Swaps in a minibinder against alkaline phytoceramidase

The target is alkaline phytoceramidase from Agaricomycetes.

Target sequence: MYSTDSLSTGFWGPVTATIDWCEANYQFSRHIAESANTFSNLFTLSFALYGARSILREGLPARYLTSWAGLALVAVGSIAFHATLMYEAQMADELPMIYTTSWAVFVVSDTLPGFKIRFRSKALVFGITLFNVLFTWSYLDDRNPVHRNPVYHQIVFGAGLVVCTIRVTYLMKLSHTASTLPRSMNTSTTRLFLAGVGLFVTGFFIWNLDNIFCDTITRWKKSMGWPAAFLLEGHAWWHFFTGAGVYFMLQGNAYLYV

Starting binder, the first template: RRFRDDDDDDDDALADFILGWFSPRGLIIIALLMRFLASFAKLFKFSRRLMLQREIYILRKKKDDDDGDDADEIEAEIEELEEVLEELAD

This is the structural model for those sequences.
Amino acid sequence: MYSTDSLSTGFWGPVTATIDWCEANYQFSRHIAESANTFSNLFTLSFALYGARSILREGLPARYLTSWAGLALVAVGSIAFHATLMYEAQMADELPMIYTTSWAVFVVSDTLPGFKIRFRSKALVFGITLFNVLFTWSYLDDRNPVHRNPVYHQIVFGAGLVVCTIRVTYLMKLSHTASTLPRSMNTSTTRLFLAGVGLFVTGFFIWNLDNIFCDTITRWKKSMGWPAAFLLEGHAWWHFFTGAGVYFMLQGNAYLYV
Amino acid sequence: RRFRDDDDDDDDALADFILGWFSPRGLIIIALLMRFLASFAKLFKFSRRLMLQREIYILRKKKDDDDGDDADEIEAEIEELEEVLEELAD
């Protein structure tokens, strides 16, 4: 019988996560299951900290700090997940992705500075809170047909990003907010936000290639050897492109001041 | 099996992870990655300048509309942001 000693290259024990990624487990450390996937989140975390520092240093509206904190939370959860491949750490990565996206929907929907909340915005906060409770229940409850379904998670996450994209485009092109600023600034802001979306979509494309062609990519990584094999760790590149993408989307959101 | 042997194997794997980057091939890859990241640095700088320019514009409109009650505080904030904007121009 295989014992935990046959898995002793892995400090964190047997994999309890529901998804196994293309990066080989524990190839560089007994304490870090997926080294490239783990450390690539340092780019995302750096982007979040740089954005937060910019808000604080430059006196920008404090409510945007919550968006940067959300990105940092996702990065930390992803580090924990890829280092351990534990189910609990997977949830610490995946659930905050939904929570921070739904909060971003609020931020682009209620453009008042600070945390002053209108009655209409109270209804939106309640609806978002109820949505997040229902999503969490549906994702964690093993009696639910969408229990831990990665496609369900990606559809919900993607829907939130589409809503944000539509709302930001409206605010910059068609709303009363668009009339308060020069059109060149609104155009540049929209282009910056869409560049962020483009980086995110690029990351998602790379994520799919890494999953679909894992066997071929693994053969190529073995042939190339380290450190050249790092260039083919597509899931790590997914973290970089989505981290950068979200950074520029959040920069675009910071201009939605009413 | 002794803990010392397991530690030696982990140390070798960690050494391969780190020292591989300082091989001739690793240094070429680092140079290519640094060049790739430099193009993102320009985009990061542009995004920061755009954000500051927009905030400065909003503050100037606020100063003009305020009939002077908070004008000195607003002007001080504008000057602070303009200093940051000049730092980013380099």

All structures and outcomes here are computed by a model rather than measured, and real binding may differ.

The first mutant, I29V, is about as likely to bind as the template, by the model. In the binder's second helix, Ile29 rests against the target's Pro227, Ala228 and Leu231. Valine, one carbon shorter, keeps Ala228 and Leu231 but lets go of Pro227, which suggests that a smaller hydrophobic side chain suffices here. The template stays.

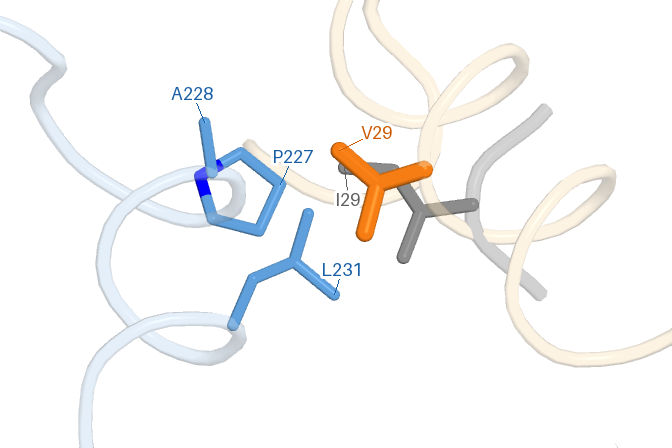
I29V beside target Pro227, Ala228 and Leu231, with the old side chain gray, the new one orange and the target's residues blue. In every panel, a dashed line is a polar contact in that particular model; the text follows the consensus of the predictions, so the two can differ.

D10E/F36M/L50M/L81I also leaves the predicted chance of binding about level. In the binder's first helix, Glu10 still lies against target Arg30, but hydrogen bonds to target His31 instead of the Arg30 backbone. Binder Met36 keeps the target's Trp237 and Phe240 while losing Phe241, and binder Met50 moves from target Ser188 and Thr189 to Leu192. Position 81, in the binder's third helix, has no lasting target contact either way. None of these swaps is kept.

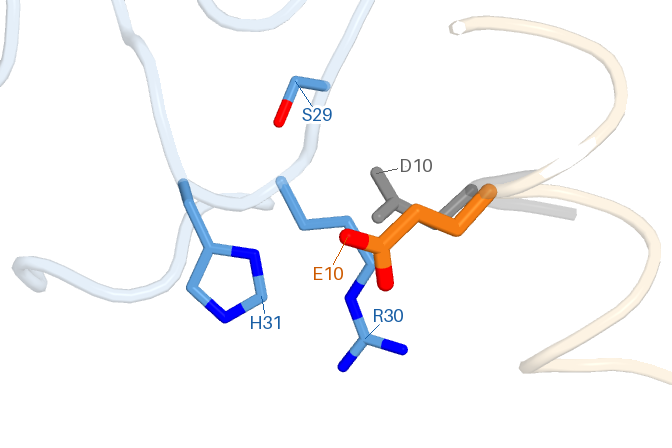
D10E with target Ser29, Arg30 and His31.

With Y57A, the model sees no real change in the likelihood of binding. The binder's Tyr57, far along the second helix, covers target Leu181, Pro182 and Met185, whereas alanine reaches only Met185. The ring appears dispensable, but the template is unchanged.

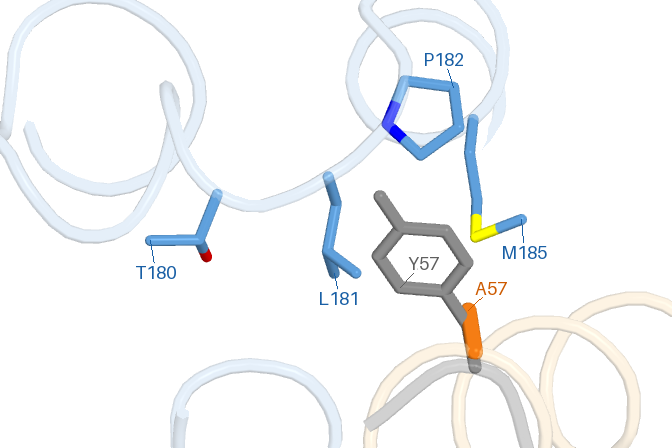
Y57A with target Thr180, Leu181, Pro182 and Met185.

L14F/L33I/R54V/Y57H is predicted to be neither more nor less likely to bind. Binder residue 14 keeps its hydrogen bond to target Phe28, a link between backbones that needs no particular side chain. Binder Ile33 holds target Phe230 and trades Trp237 for Leu231. The binder's Val54 still meets target Leu181 and Tyr255, without arginine's hydrogen bond to the Tyr255 backbone, while its His57 gives up Leu181 and bonds to the target's Thr180 backbone. The mutant is set aside.

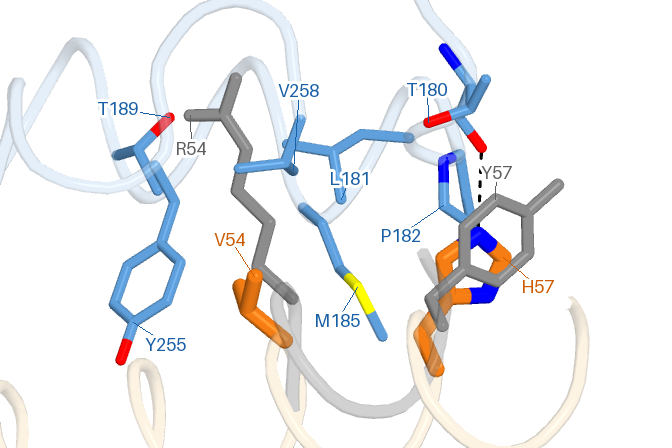
R54V/Y57H with target Thr180, Leu181, Pro182, Met185, Tyr255 and Val258.

D16L/I29Q/F40Y/F44V makes binding less likely, by the model. Binder Gln29 hydrogen bonds to the backbone of target Pro227 and Ala228, but brings an amide into a nonpolar patch. Binder Tyr40 leaves target Leu199 and Phe240 for Phe47, Ala244 and Phe248, bonding to the Ala244 backbone, and the smaller Val44 exchanges target Phe47 for Tyr50. In the binder's first helix, Leu16 loses aspartate's faint touch on target Trp226, and backbone bonds to target Phe28 and Trp226 disappear. The new hydrogen bonds seem not to repay these losses, though no single swap can be blamed. The template stands.

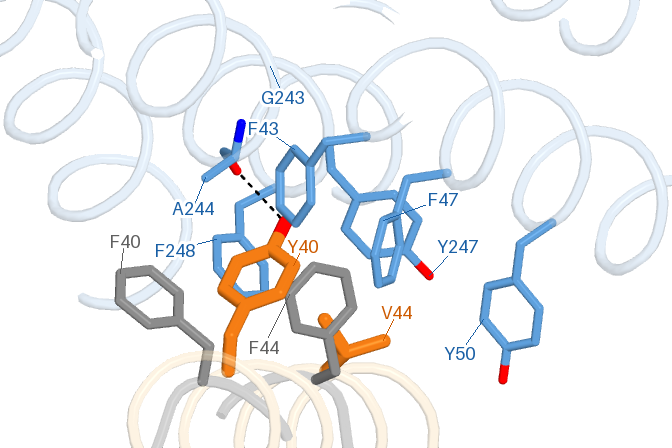
F40Y/F44V with target Phe47, Tyr50, Ala244, Tyr247 and Phe248.

F36L/F40H/M51F/E77Q is far less likely to bind, by the model, which cannot place it on the target with confidence. In the template, binder Phe36 and Phe40 sit among the target's Leu199, Trp237, Phe240 and Phe241, binder Met51 leans on target Tyr255, and binder Glu77 has no steady partner. Losing one aromatic ring and making another polar could weaken the hydrophobic center, but there are no reliable new contacts to check this against. The swaps are dropped.

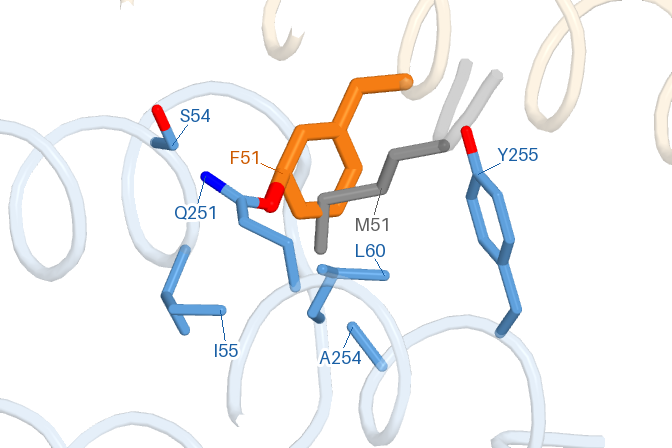
M51F with target Ser54, Ile55, Leu60, Gln251, Ala254 and Tyr255.

For I29N/L43F/S47F/R54I, the predicted chance of binding falls steeply, and again no dependable pose emerges. Binder Asn29 puts a polar group where isoleucine met target Pro227, Ala228 and Leu231. Binder positions 43 and 47, both against target Phe248 in the template, receive bulky rings, and binder Ile54 cannot make arginine's hydrogen bond. Crowding or misplaced polarity is plausible, but the cause is unresolved. The template remains.

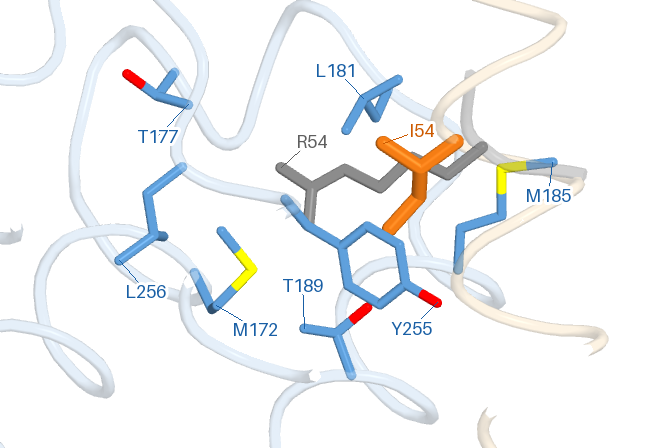
R54I, laid onto the earlier design's pose, with target Leu181, Met185, Thr189 and Tyr255.

G26W/L33M/F36W/R54I comes out about as likely to bind as the template in the prediction. Binder Trp26 reaches target Met224, where glycine only grazed Pro227. Binder Met33 trades target Phe230 for Leu231, Trp36 loses target Trp237, and Ile54 lies against target Leu181, Met185 and Tyr255. The pose shifts, and the binder's Asp10 and Ala13 come away from target Arg30 and Phe28. Since R54I is tolerated here, it probably does not explain the previous drop alone. Nothing is carried forward.

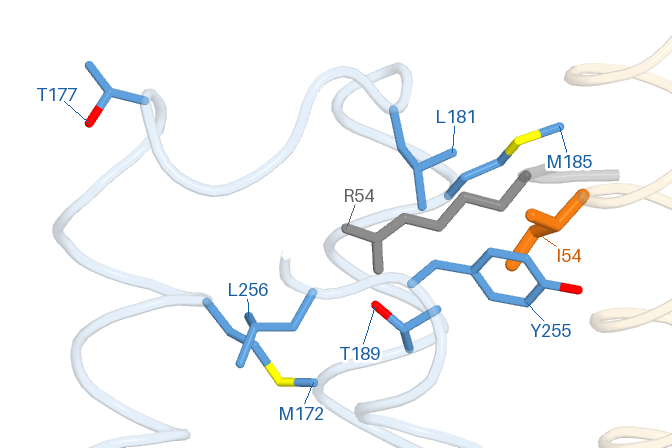
R54I with target Leu181, Met185, Thr189 and Tyr255.

The model rates F44V/R48Y/R54Y/Y57A much less likely to bind. Binder Val44 keeps only target Phe248, losing the Phe47 and Tyr247 contacts that phenylalanine made. Binder Tyr48 and Ala57 scarcely reach the target, while binder Tyr54 keeps arginine's partners and adds target Met185. Y57A was neutral alone, and F44V now appears in a second weaker mutant, so the missing ring at 44 is a reasonable but unproven suspect. The template is retained.

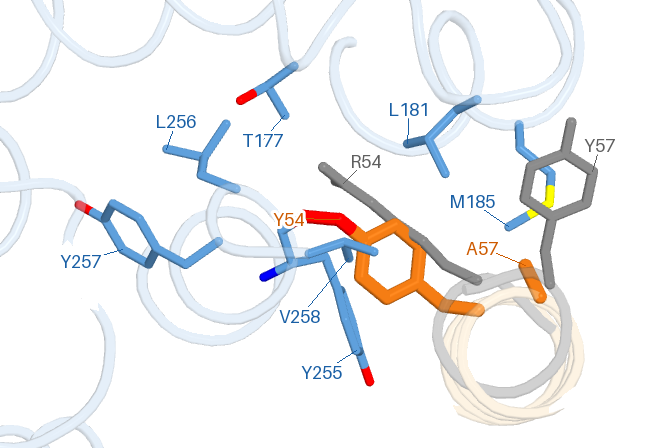
R54Y/Y57A with target Leu181, Met185, Tyr255 and Val258.

D10E on its own makes no appreciable difference to predicted binding. As before, the longer acid stays against target Arg30 and moves its hydrogen bond from that residue's backbone to target His31. One polar link seems as good as the other, and the template keeps Asp10.

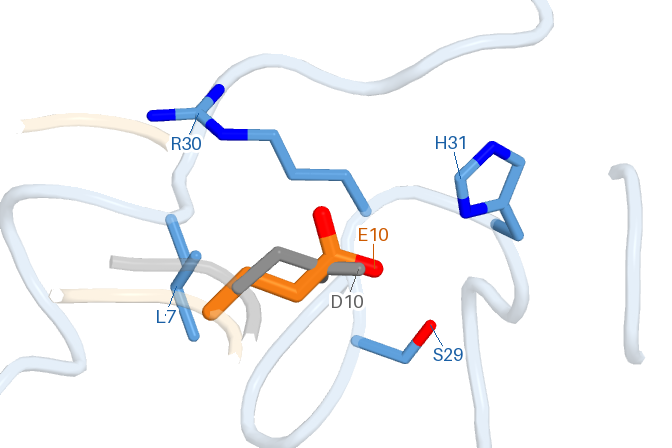
D10E with target Ser29, Arg30 and His31.

F46L is more likely to bind, by the model. The binder's Phe46, in the second helix, only brushes target Ser188, but leucine settles against Ser188, Arg191 and Leu192. Nearby, binder Leu50 and Gln53 gain target Met185, and binder Met51 gains target Glu58, although a few contacts go, including that of binder Phe44 with target Phe47. The smaller, branched side chain probably fits this helical surface better than a flat ring. This mutant becomes the template.

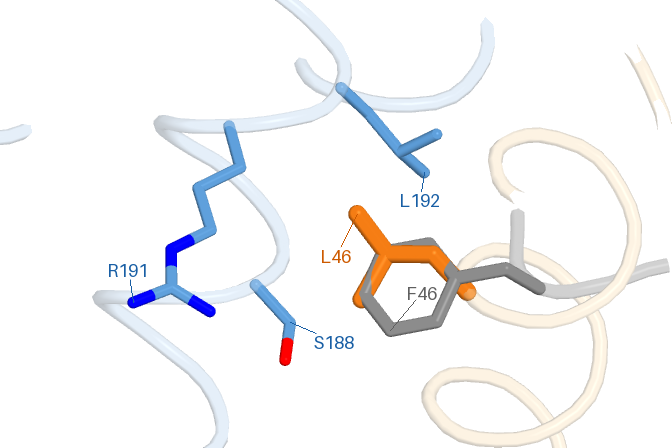
F46L with target Ser188, Arg191 and Leu192.

R2F/G20S/S47E/Y57A raises the modelled likelihood of binding over that new template. Binder Ser47 touched only target Leu192, whereas glutamate also reaches target Tyr247 and hydrogen bonds to it and to Gln251. In the first helix, binder Ser20 fits against target Trp226 and Pro227, where glycine hardly made contact. Binder Ala57 retains only target Val258, residue 2 stays unengaged, and the salt bridge from binder Asp6 to target Arg30 is lost. Glu47 and Ser20 offer the most plausible explanations, but neither is tested alone. All four swaps join F46L in the template.

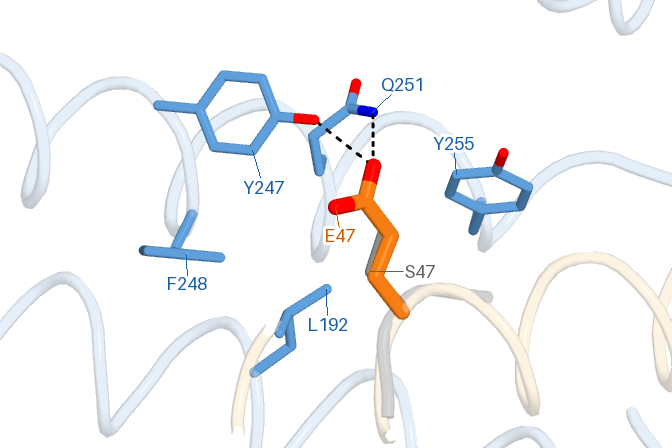
S47E with target Leu192, Tyr247, Phe248, Gln251 and Tyr255.

On this background, D10E is once more about as likely to bind, by the model. The template's Asp10 now forms a salt bridge with target Arg30. Glutamate replaces it with a hydrogen bond to the Arg30 backbone and also touches target Ser29. Either acid seems to serve beside this loop, and Asp10 stays.

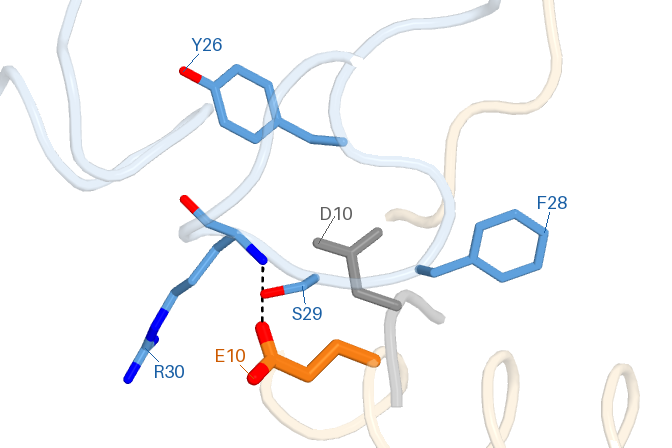
D10E with target Tyr26, Phe28, Ser29 and Arg30.

Binding is predicted to be less likely for W21Y/L37I/M51I/Q53Y. Binder Tyr21 loses tryptophan's hold on target Pro227 and Phe230, and binder Ile37 no longer rests on target Phe240. The binder's Ile51 keeps target Tyr255 but not Glu58, and its Tyr53 keeps target Ser184 but gives up Met185 and the hydrogen bond to Ser188. The first helix also loosens from target Phe28. Each swap sheds contact, so the cost may be shared, and none is adopted.

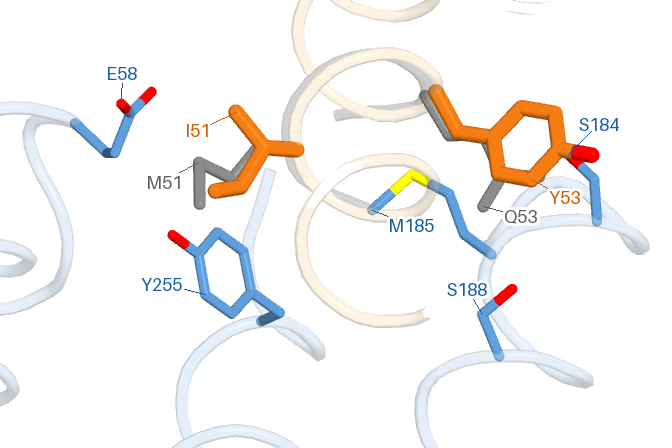
M51I/Q53Y with target Glu58, Ser184, Met185, Ser188 and Tyr255.

L14K/L46H/E47D/Q53T leaves the binder far less likely to bind, by the model. Binder Lys14 loses target Phe28, and binder Thr53 only skims target Met185. Binder His46 makes slight contact with target Leu192 where leucine fitted snugly, echoing the poor fit of the phenylalanine ring. Binder Asp47 preserves glutamate's hydrogen bonds and adds bonds to target Tyr255, so its contacts do not explain the drop. Lost packing at the other sites is the likelier reason. The template holds.

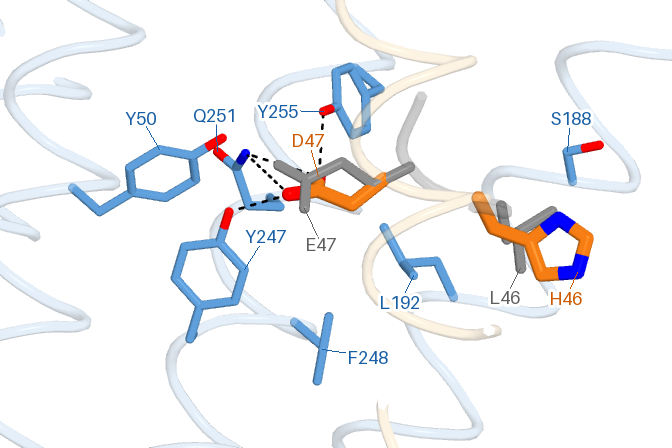
L46H/E47D with target Ser188, Leu192, Tyr247, Gln251 and Tyr255.

R4P leaves the computed likelihood of binding essentially unchanged. Neither residue, in the binder's opening loop, makes steady contact with the target. Binder Leu14 slips off target Phe28 at no evident cost, and the swap is not kept.

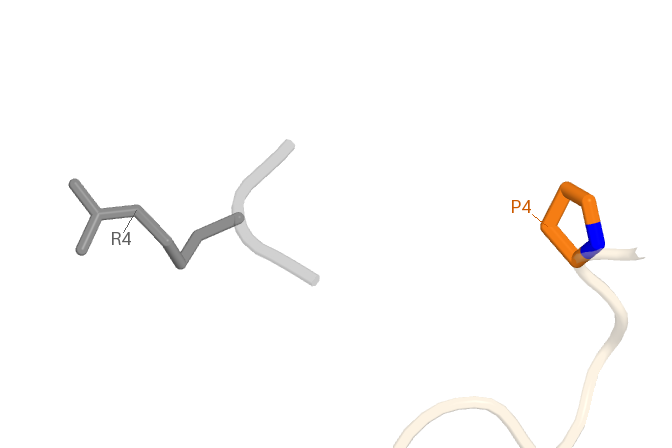
R4P, with the old binder laid onto the new pose and no target residue close enough to draw.

The best design is the last template, R2F/G20S/F46L/S47E/Y57A, which the model finds more likely to bind than the starting binder and places confidently on the target.

Final sequence: RFFRDDDDDDDDALADFILSWFSPRGLIIIALLMRFLASFAKLFKLERRLMLQREIAILRKKKDDDDGDDADEIEAEIEELEEVLEELAD

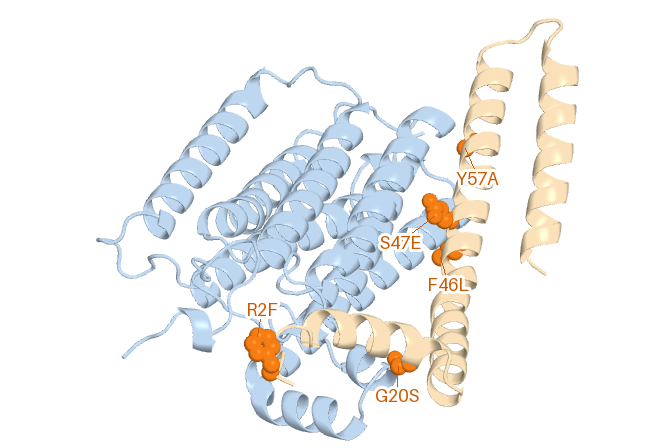
The whole final complex, with the target pale blue, the binder pale orange and side chains that differ from the start as orange spheres.

The predictions favor a long hydrophobic face on the binder's second helix. Ile29 or valine suits target Ala228 and Leu231, and Leu33, Phe36 and Leu37 cover the patch around target Trp237 and Phe240, with room for other large nonpolar residues at 33 and 36. Binder Phe40, Leu43 and Phe44 gather around target Phe248. The best-supported choice is leucine rather than a ring at binder position 46, against target Ser188, Arg191 and Leu192.

Polar side chains appear welcome where they find partners, as binder Glu47 does with target Tyr247 and Gln251, and binder Gln53 with target Ser188. Binder Leu50 and Met51 add nonpolar contact with target Tyr255. On the first helix, the favored design has an acid at 10 beside target Arg30, and Phe17, Ser20 and Trp21 around target Trp226, Pro227 and Phe230. Binder positions 4 and 57 look forgiving, as did 54 on the starting template.

The predictions argue against polar residues at binder positions 29, 40 and 46, valine at 44, and trading away Trp21, Leu37 or Gln53, although these warnings all come from combined swaps. Extra hydrogen bonds do not rescue the mutants that lose their nonpolar fit.